The target is phosphoribosyl-AMP cyclohydrolase from Tractidigestivibacter sp.

Target sequence: MSHSDAQYTYSGERPSPVSLPDARIRFDERGLVPVVVQQSGTGEVLMVAWSNREALERTIRTRTSWFWSRSRKEFWNKGATSGNVQQVRHVLVDCDADAIVYVVDSPGPACHTGHRSCFFREVPLA

Starting nanobody, numbered sequentially along the chain: QVQLQESGGGLVQPGGSLRLSCAASGLTSSIKATGWFRQAPGKEREFVAMINRKGTYTDYADSVKGRFTISRDNGKNTVYLQMDSLKPEDTAVYYCAALFKGDGGVSNPSNYNSWGQGTQVTVSS

Co-folded model of the target and the binder:
Amino acid sequence: MSHSDAQYTYSGERPSPVSLPDARIRFDERGLVPVVVQQSGTGEVLMVAWSNREALERTIRTRTSWFWSRSRKEFWNKGATSGNVQQVRHVLVDCDADAIVYVVDSPGPACHTGHRSCFFREVPLA
Amino acid sequence: QVQLQESGGGLVQPGGSLRLSCAASGLTSSIKATGWFRQAPGKEREFVAMINRKGTYTDYADSVKGRFTISRDNGKNTVYLQMDSLKPEDTAVYYCAALFKGDGGVSNPSNYNSWGQGTQVTVSS
């Protein structure tokens, strides 16, 4: 179930290639774009963070996930201190170019709480 | 409390090499990562390289990638910066610094809690 390398979208379609300039990423008024981080193979959503243009470029160049911290106003490279660096296998852009997915191999917990995913709490439905 | 002491700076010709050392003492188990930063006169302190405590991850500023190598010894109390193919623009005071908390803000000097006094590197003919 988790080992289809050809299937990392819900539809099973292989994404169309686009160069970074041709993708025309639409950063918001603060120069940021939301990034969803998804585990390669399983499709599990691990975390959501924000990126500016430079952090996105660093991610592509290094194949490790870089973000812009809105609260600390700094670049950060997830896992750089713990060694649990997210190895980026694909960078996907949504149809409006205003959101990004990093498809990653995450060797350890993505959440500072120690959970595999930051999405470990559930709001019950009525 | 962590104390850091740099050594190994000096005067070298362009194309030459130097090896900087950063010796840590005190509560060294609190160190999660060690970074090298440099500051030229009139400029802000800039990131050069980092290595995490385990030695499993390193990162470099683009301006030094391929020329500088950060490493640590088996005791993990000394971090080295091997600087090869030195250029005049590498002239600066080099500081080592220790980071105790966080996960990924390793290039921002404001996240580092302990700093050495610096060692001068001068690259000139």
């Amino acid at each position: 179930m988790s080992h289809s390398d050809a299937q990392y979208t819900y539809s099973g379609e292989r994404p169309s290639p686009v160069s970074l300039p041709d993708a025309r990423i639409r950063f918001d008024e603060r120069g940021l774009v939301p990034v969803v981080v998804q585990q390669s193979g399983t499709g599990e959503v691990l975390m959501v963070a924000w990126s500016n243009r430079e952090a996105l470029e660093r991610t592509i160049r290094t194949r490790t996930s870089w973000f812009w911290s809105r609260s600390r106003k700094e670049f950060w490279n997830k896992g750089a201190t713990s060694g649990n660096v997210q190895q980026v296998r694909h960078v996907l852009v949504d149809c409006d170019a205003d959101a990004i997915v990093y498809v990653v191999d995450s060797p350890g917990p993505a959440c500072h709480t120690g959970h595999r995913s930051c999405f470990f709490r559930e709001v019950p439905l009525a | 409390q962590v104390q850091l002491q740099e050594s190994g700076g000096g005067l070298v010709q362009p194309g030459g090499s130097l090896r900087l050392s950063c010796a840590a003492s005190g509560l060294t188990s609190s160190i999660k990562a060690t970074g090298w930063f440099r500051q030229a006169p009139g400029k802000e302190r800039e990131f050069v390289a980092m290595i995490n405590r385990k030695g499993t991850y390193t990162d470099y500023a683009d301006s030094v990638k391929g020329r500088f190598t950060i490493s640590r010894d088996n005791g993990k109390n000394t971090v080295y910066l091997q600087m090869d193919s030195l250029k005049p623009e590498d002239t600066a005071v080099y500081y080592c610094a220790a980071l105790f908390k966080g996960d990924g803000g390793v290039s921002n000097p404001s996240n580092y809690n302990s700093w050495g006094q610096g060692t001068q590197v001068t690259v000139s003919s």

All structures and outcomes here are a model's predictions, plausible but untested by experiment.

The first trial made the substitution S107W in the nanobody's CDR3, and predicted binding was weaker. The serine had made no consistent contact with the target, and with tryptophan the model could not place the binder reliably. The large, rigid ring may have been hard to accommodate, though no contacts were available to confirm this. The starting design remained the parent.

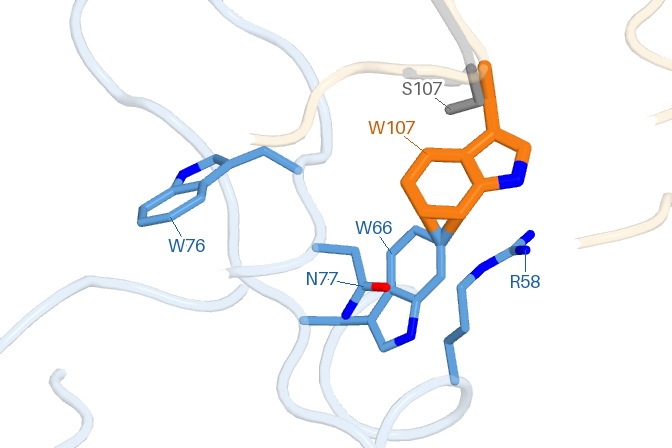
S107W near target R58, W66, W76 and N77, with the old side chain in gray, the new one in orange and the target's residues in blue. The close-ups each come from a single predicted structure, whose polar contacts are dashed; the text counts only contacts that most of the models share.

Trial 2 tried G105V, also in CDR3, and predicted binding became much weaker. The glycine had only grazed E74, F75 and W76 on a target strand, and the valine variant had no dependable bound arrangement. A branched, wholly nonpolar side chain may have fitted poorly so close to the strand and its charged E74. The substitution was dropped.

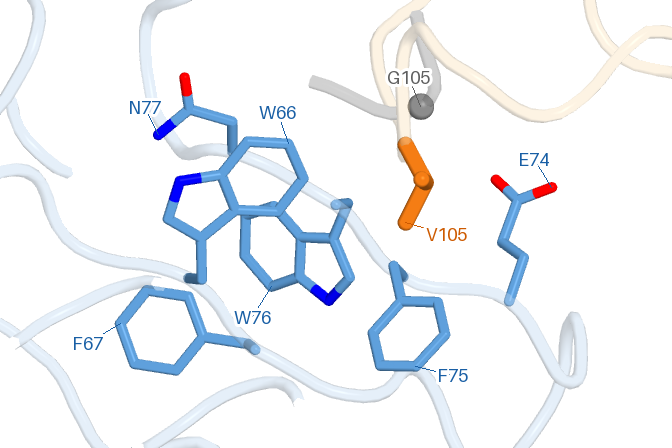
G105V, laid onto the parent's pose, beside target W66, F67, E74, F75, W76 and N77.

With S107L in trial 3, predicted binding was stronger. Where the CDR3 serine had found no lasting partner, leucine rested against the target's W66. It probably covered part of that aromatic surface while being smaller and more adaptable than the tryptophan tried earlier. This design became the parent.

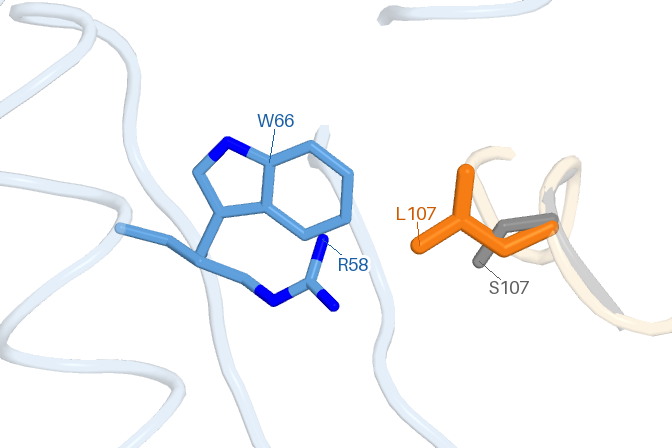
S107L with target R58 and W66.

Trial 4 introduced N52H in CDR2 and gave weaker predicted binding. The asparagine had lain against target T81 and hydrogen-bonded to its backbone. Histidine did both and also reached target S82 and G83, while new contacts formed elsewhere, including a salt bridge from binder D59 to target R58. In CDR3, however, G102 lost its backbone hydrogen bond to target T81, and D103 lost contacts with target G79 and A80. The larger ring may have disturbed CDR3's hold on this target loop, and N52 was retained.

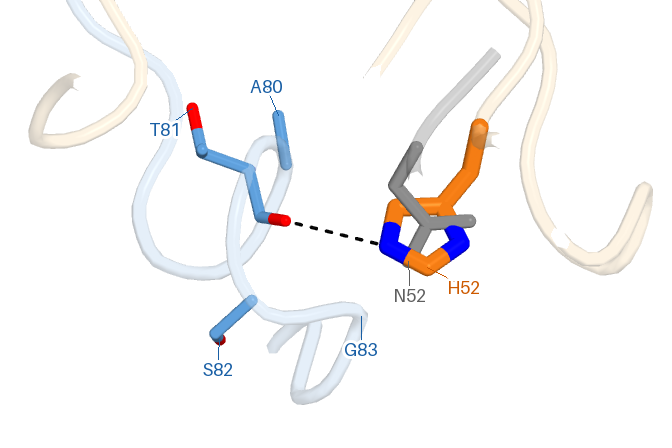
N52H beside target A80, T81, S82 and G83.

Predicted binding was much weaker after L107K in trial 5. The CDR3 leucine had leaned on target W66, whereas the lysine variant could not be positioned with any certainty. A positive charge was probably a poor exchange for a nonpolar contact, especially with the target's R58 nearby. Leucine stayed.

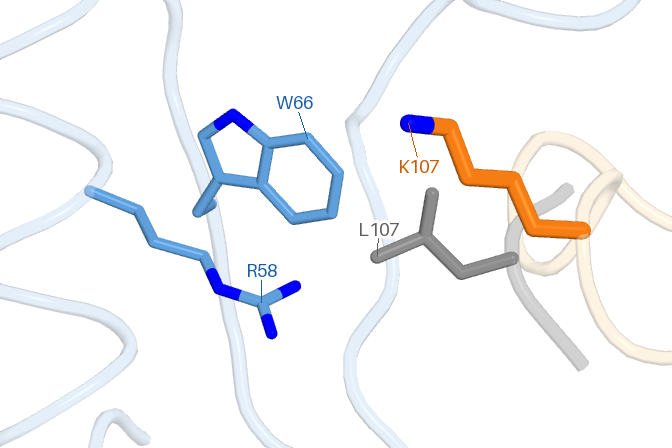
L107K with target R58 and W66.

Trial 6 tested Y57E in CDR2, which left predicted binding far weaker. The tyrosine had hydrogen-bonded to target N77 and covered target A80 and V85, and without it the model found no trustworthy complex. Glutamate can accept hydrogen bonds, but it lacks the ring and would bring a charge up to nonpolar residues, which likely explains the loss. The parent kept Y57.

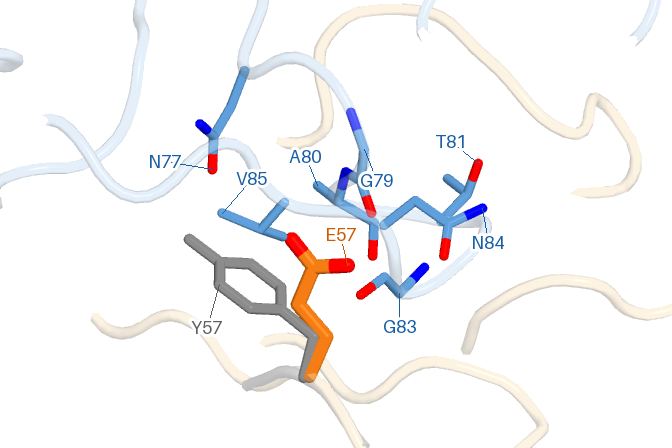
Y57E, laid onto the parent's pose, among target N77, G79, A80, T81, G83, N84 and V85.

In trial 7, G105T left predicted binding essentially unchanged. Threonine turned the CDR3 glycine's glancing contacts into a firmer one with target E74, but neighboring binder V106 came away from target A80. Threonine is shaped like valine, so branching alone could not explain the result of trial 2. Its hydroxyl may have suited the polar surroundings better, or the L107 now present may have made the loop more tolerant. It was not carried forward.

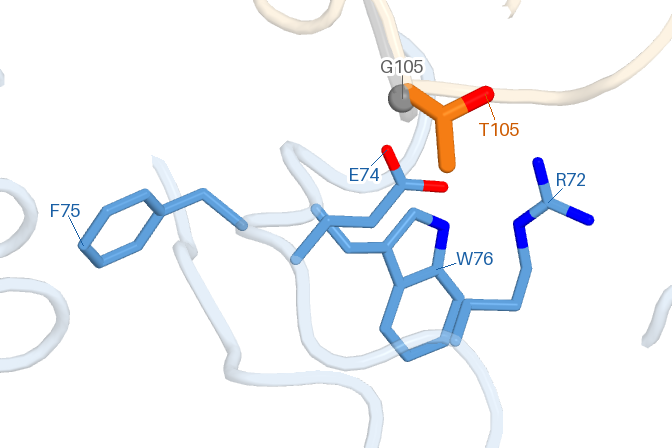
G105T beside target R72, E74, F75 and W76.

Trial 8 combined N52L in CDR2 with G104Q in CDR3, and predicted binding was much weaker. In the parent, N52 had hydrogen-bonded to the backbone of target T81, and G104 had formed a backbone-to-backbone hydrogen bond with target N77. The variant yielded no reliable placement. Leucine cannot make asparagine's side-chain bond, and glutamine may have hindered the close backbone approach, but the trial could not apportion the loss. Both were discarded.

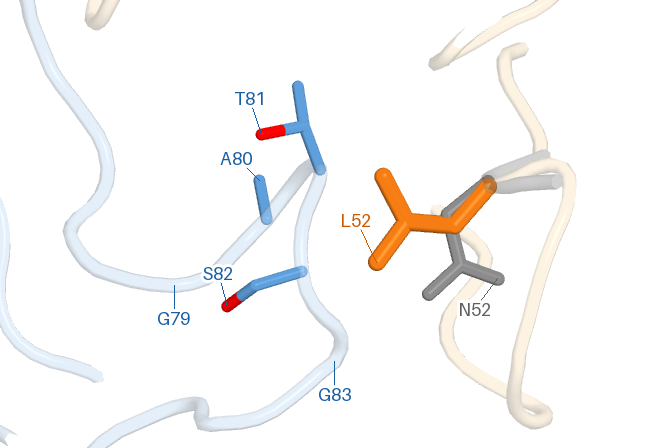
N52L, laid onto the parent's pose, near target G79, A80, T81, S82 and G83.

The CDR3 pair L99Y and G105A, in trial 9, made predicted binding stronger. Y99 settled against target T81, which the leucine had only brushed. A105 sat against target E74, replacing the glycine's faint contacts along that strand, although binder V106 lost its contact with target A80. The tyrosine's reach and the alanine's compact methyl group could each have filled a gap, but neither was tested alone. Both passed into the new parent.

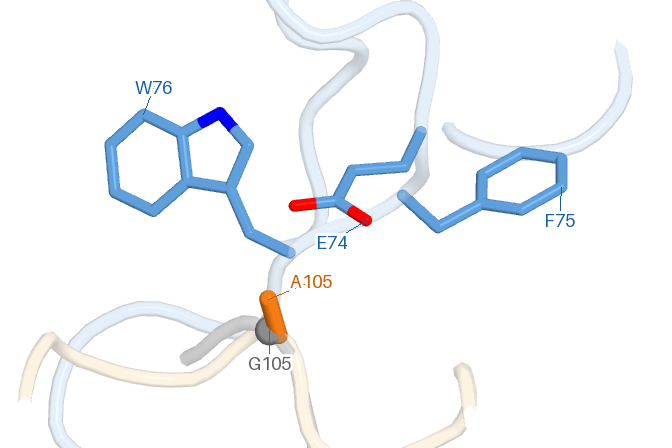
G105A with target E74, F75 and W76.

Trial 10 made N111V in CDR3, with much weaker predicted binding as the result. The asparagine had hydrogen-bonded to target R72 and E74, and the valine variant's position on the target was uncertain. An amide can both accept from arginine and donate to glutamate, so a nonpolar replacement presumably left these charged groups without their partner. N111 was kept.

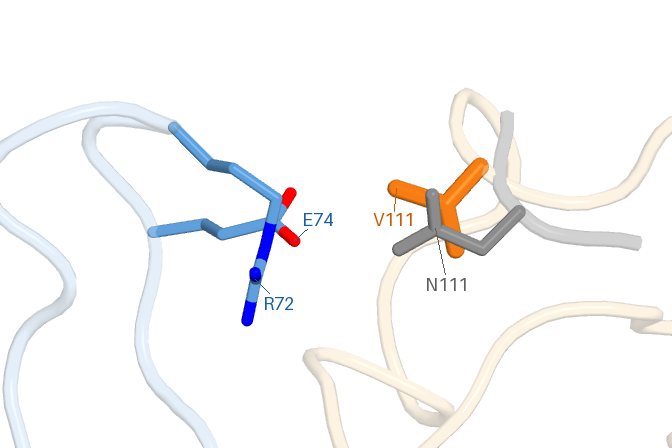
N111V facing target R72 and E74.

Stronger predicted binding followed D59Y, the CDR2 substitution of trial 11. The aspartate had scarcely reached target W66. Tyrosine lay against that residue and hydrogen-bonded to R58 on a target helix, while binder D103 gave up a hydrogen bond to target T81. A ring with a polar tip seemed well matched to a patch where tryptophan and arginine sit together. This variant became the parent.

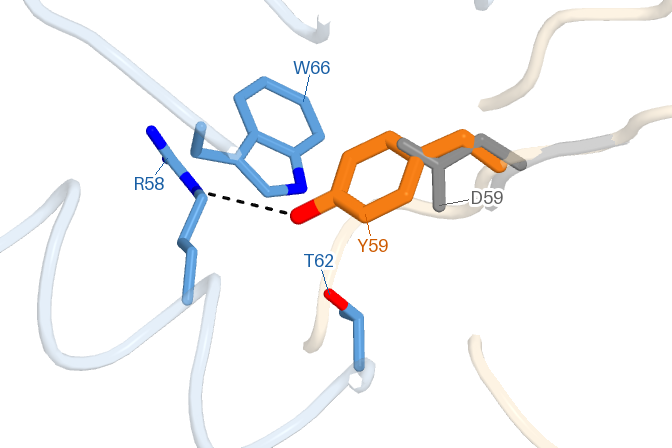
D59Y with target R58, T62 and W66.

D103N, in trial 12, made little difference to predicted binding. The CDR3 aspartate had formed a salt bridge with target K78 and hydrogen bonds to the backbone of target G79 and A80, whereas asparagine held no stable contact. Elsewhere, binder K32 met target T81, and binder K101 came near the like-charged target R72. The aspartate's bonds apparently added little overall, perhaps because water competed for the same groups. The parent was unchanged.

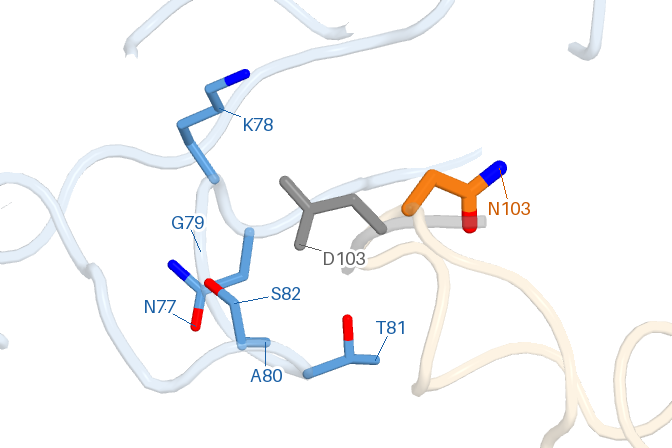
D103N near target N77, K78, G79, A80, T81 and S82.

Trial 13 made the CDR3 substitution G104R, and predicted binding turned out far weaker. The glycine's backbone hydrogen bond with target N77 disappeared, and arginine only skimmed target W76 and N77. Binder D103 also lost its salt bridge and L107 its contact with target F75, although binder K32 and V106 gained contacts with target T81 and A80, respectively. This position probably needed glycine's small size or backbone freedom, which would also fit the result with G104Q in trial 8. Glycine was retained.

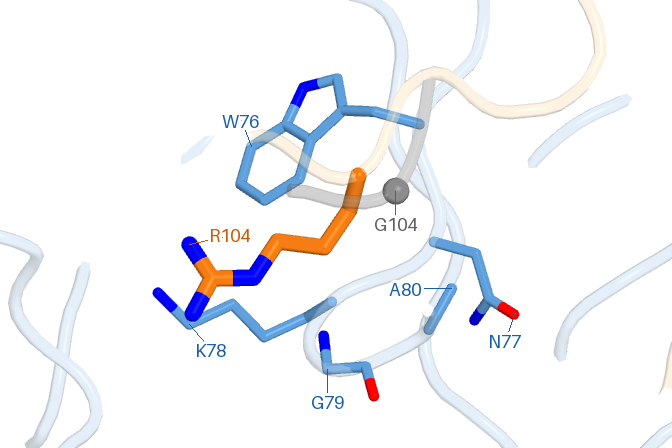
G104R beside target W76, N77, K78, G79 and A80.

Predicted binding stayed about level with V106L in trial 14. The longer CDR3 side chain made fuller contact with target A80 and T81, which valine had hardly reached, and binder K32 also met T81. Against this, binder D103 lost its bonds to target K78 and G79, and binder K101 approached the like charge of target R72. The interface seemed to have rearranged without a net gain, so valine stayed.

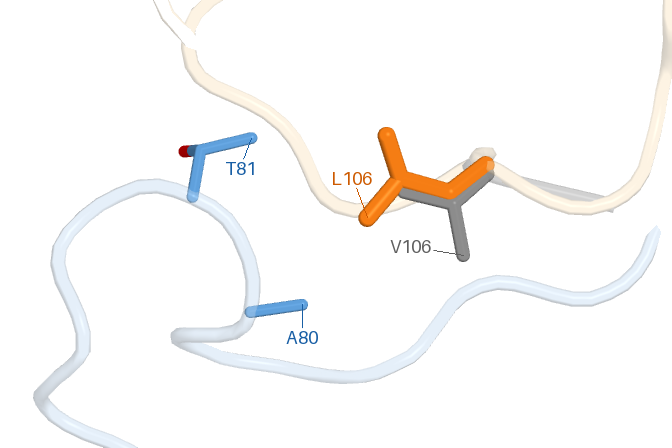
V106L with target A80 and T81.

Trial 15 tried L107P in CDR3, which made predicted binding much weaker. Leucine had contacted target W66 and F75, but proline kept only W66. Binder G104 lost its backbone bond with target N77, A105 left target E74, and Y59 lost its bond to target R58. New contacts from binder K32, K54 and D103 to target T81 and S82 did not compensate. Proline's constrained backbone probably reshaped the loop, and the substitution was rejected.

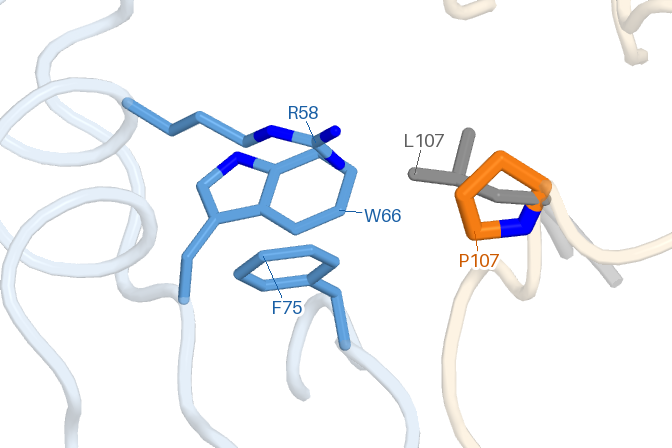
L107P near target R58, W66 and F75.

In trial 16, D103Y produced no appreciable change in predicted binding. The CDR3 residue exchanged its bonds to target K78, G79 and A80 for hydrogen bonds to target S69 and W76, with its ring against target R72 and W76. Binder K32 gained contact with target T81, while N111 lost its bond to target R72. Together with D103N, this suggested a tolerant position where neither set of partners offered a clear advantage. The parent kept D103.

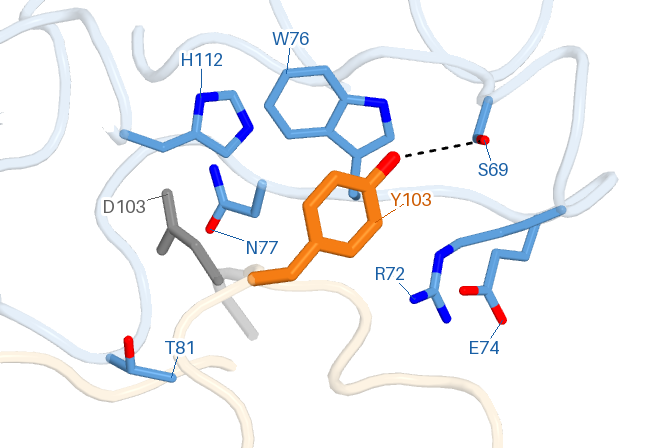
D103Y among target S69, R72, E74, W76, N77, T81 and H112.

Trial 17 tested V106I, and predicted binding was about the same. Isoleucine at this CDR3 position nestled against target W66 and A80, where valine had lightly touched target A80 and T81. The contacts did not explain why the added nonpolar surface brought no gain. The substitution was not adopted.

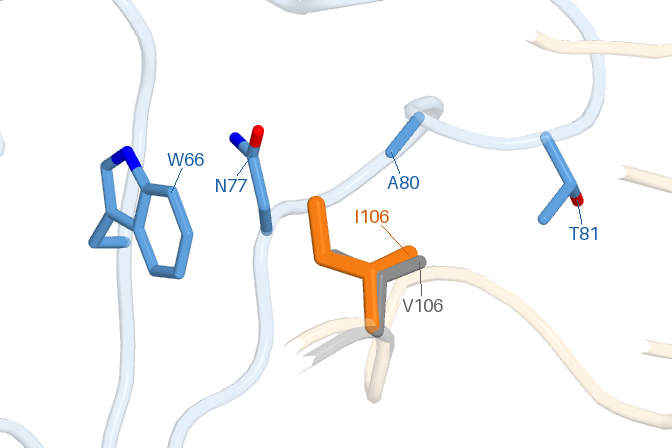
V106I with target W66, N77, A80 and T81.

The best design was the one from trial 11, carrying D59Y, L99Y, G105A and S107L. Its predicted binding was much stronger than the starting nanobody's, and its interface was modelled with confidence.

Final sequence: QVQLQESGGGLVQPGGSLRLSCAASGLTSSIKATGWFRQAPGKEREFVAMINRKGTYTYYADSVKGRFTISRDNGKNTVYLQMDSLKPEDTAVYYCAAYFKGDGAVLNPSNYNSWGQGTQVTVSS

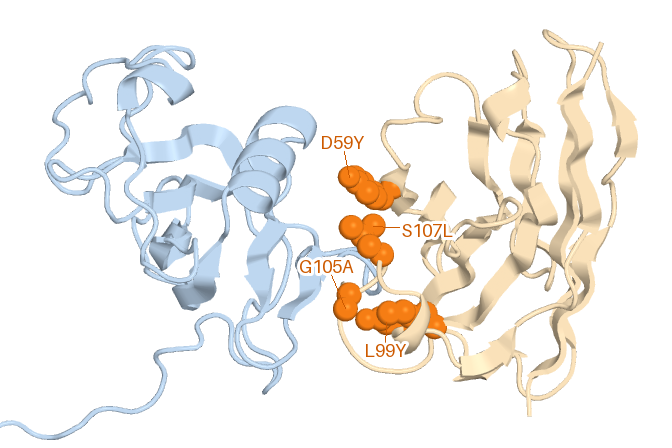
The whole final complex, with the target in pale blue, the binder in pale orange and the side chains that differ from the start as orange spheres.

The predictions favored a binder that covered the target's W66 while preserving close polar contacts along the stretch from R72 to T81. Binder position 107 did best with leucine against target W66 and F75, and position 59 with tyrosine spanning target W66 and R58. Binder Y57 supplied a ring over target A80 and V85 and a hydrogen bond to N77, the residue that binder G104 met backbone to backbone. Small amides were preferred at binder 52, for the target's T81 backbone, and at 111, for its R72 and E74. Y99 against target T81 and A105 against target E74 were favored as a pair.

Binder positions 103 and 106 accepted the alternatives tried without predicted gain, so extra contacts there were a poor guide. Binder D62, G102 and N108 bonded to target R61, T81 and E74, respectively, but were never varied. The predictions argued against tryptophan, lysine or proline at binder 107, glutamate at 57, histidine at 52, a long side chain in place of G104, and valine at 111 or, at least in the starting design, at 105.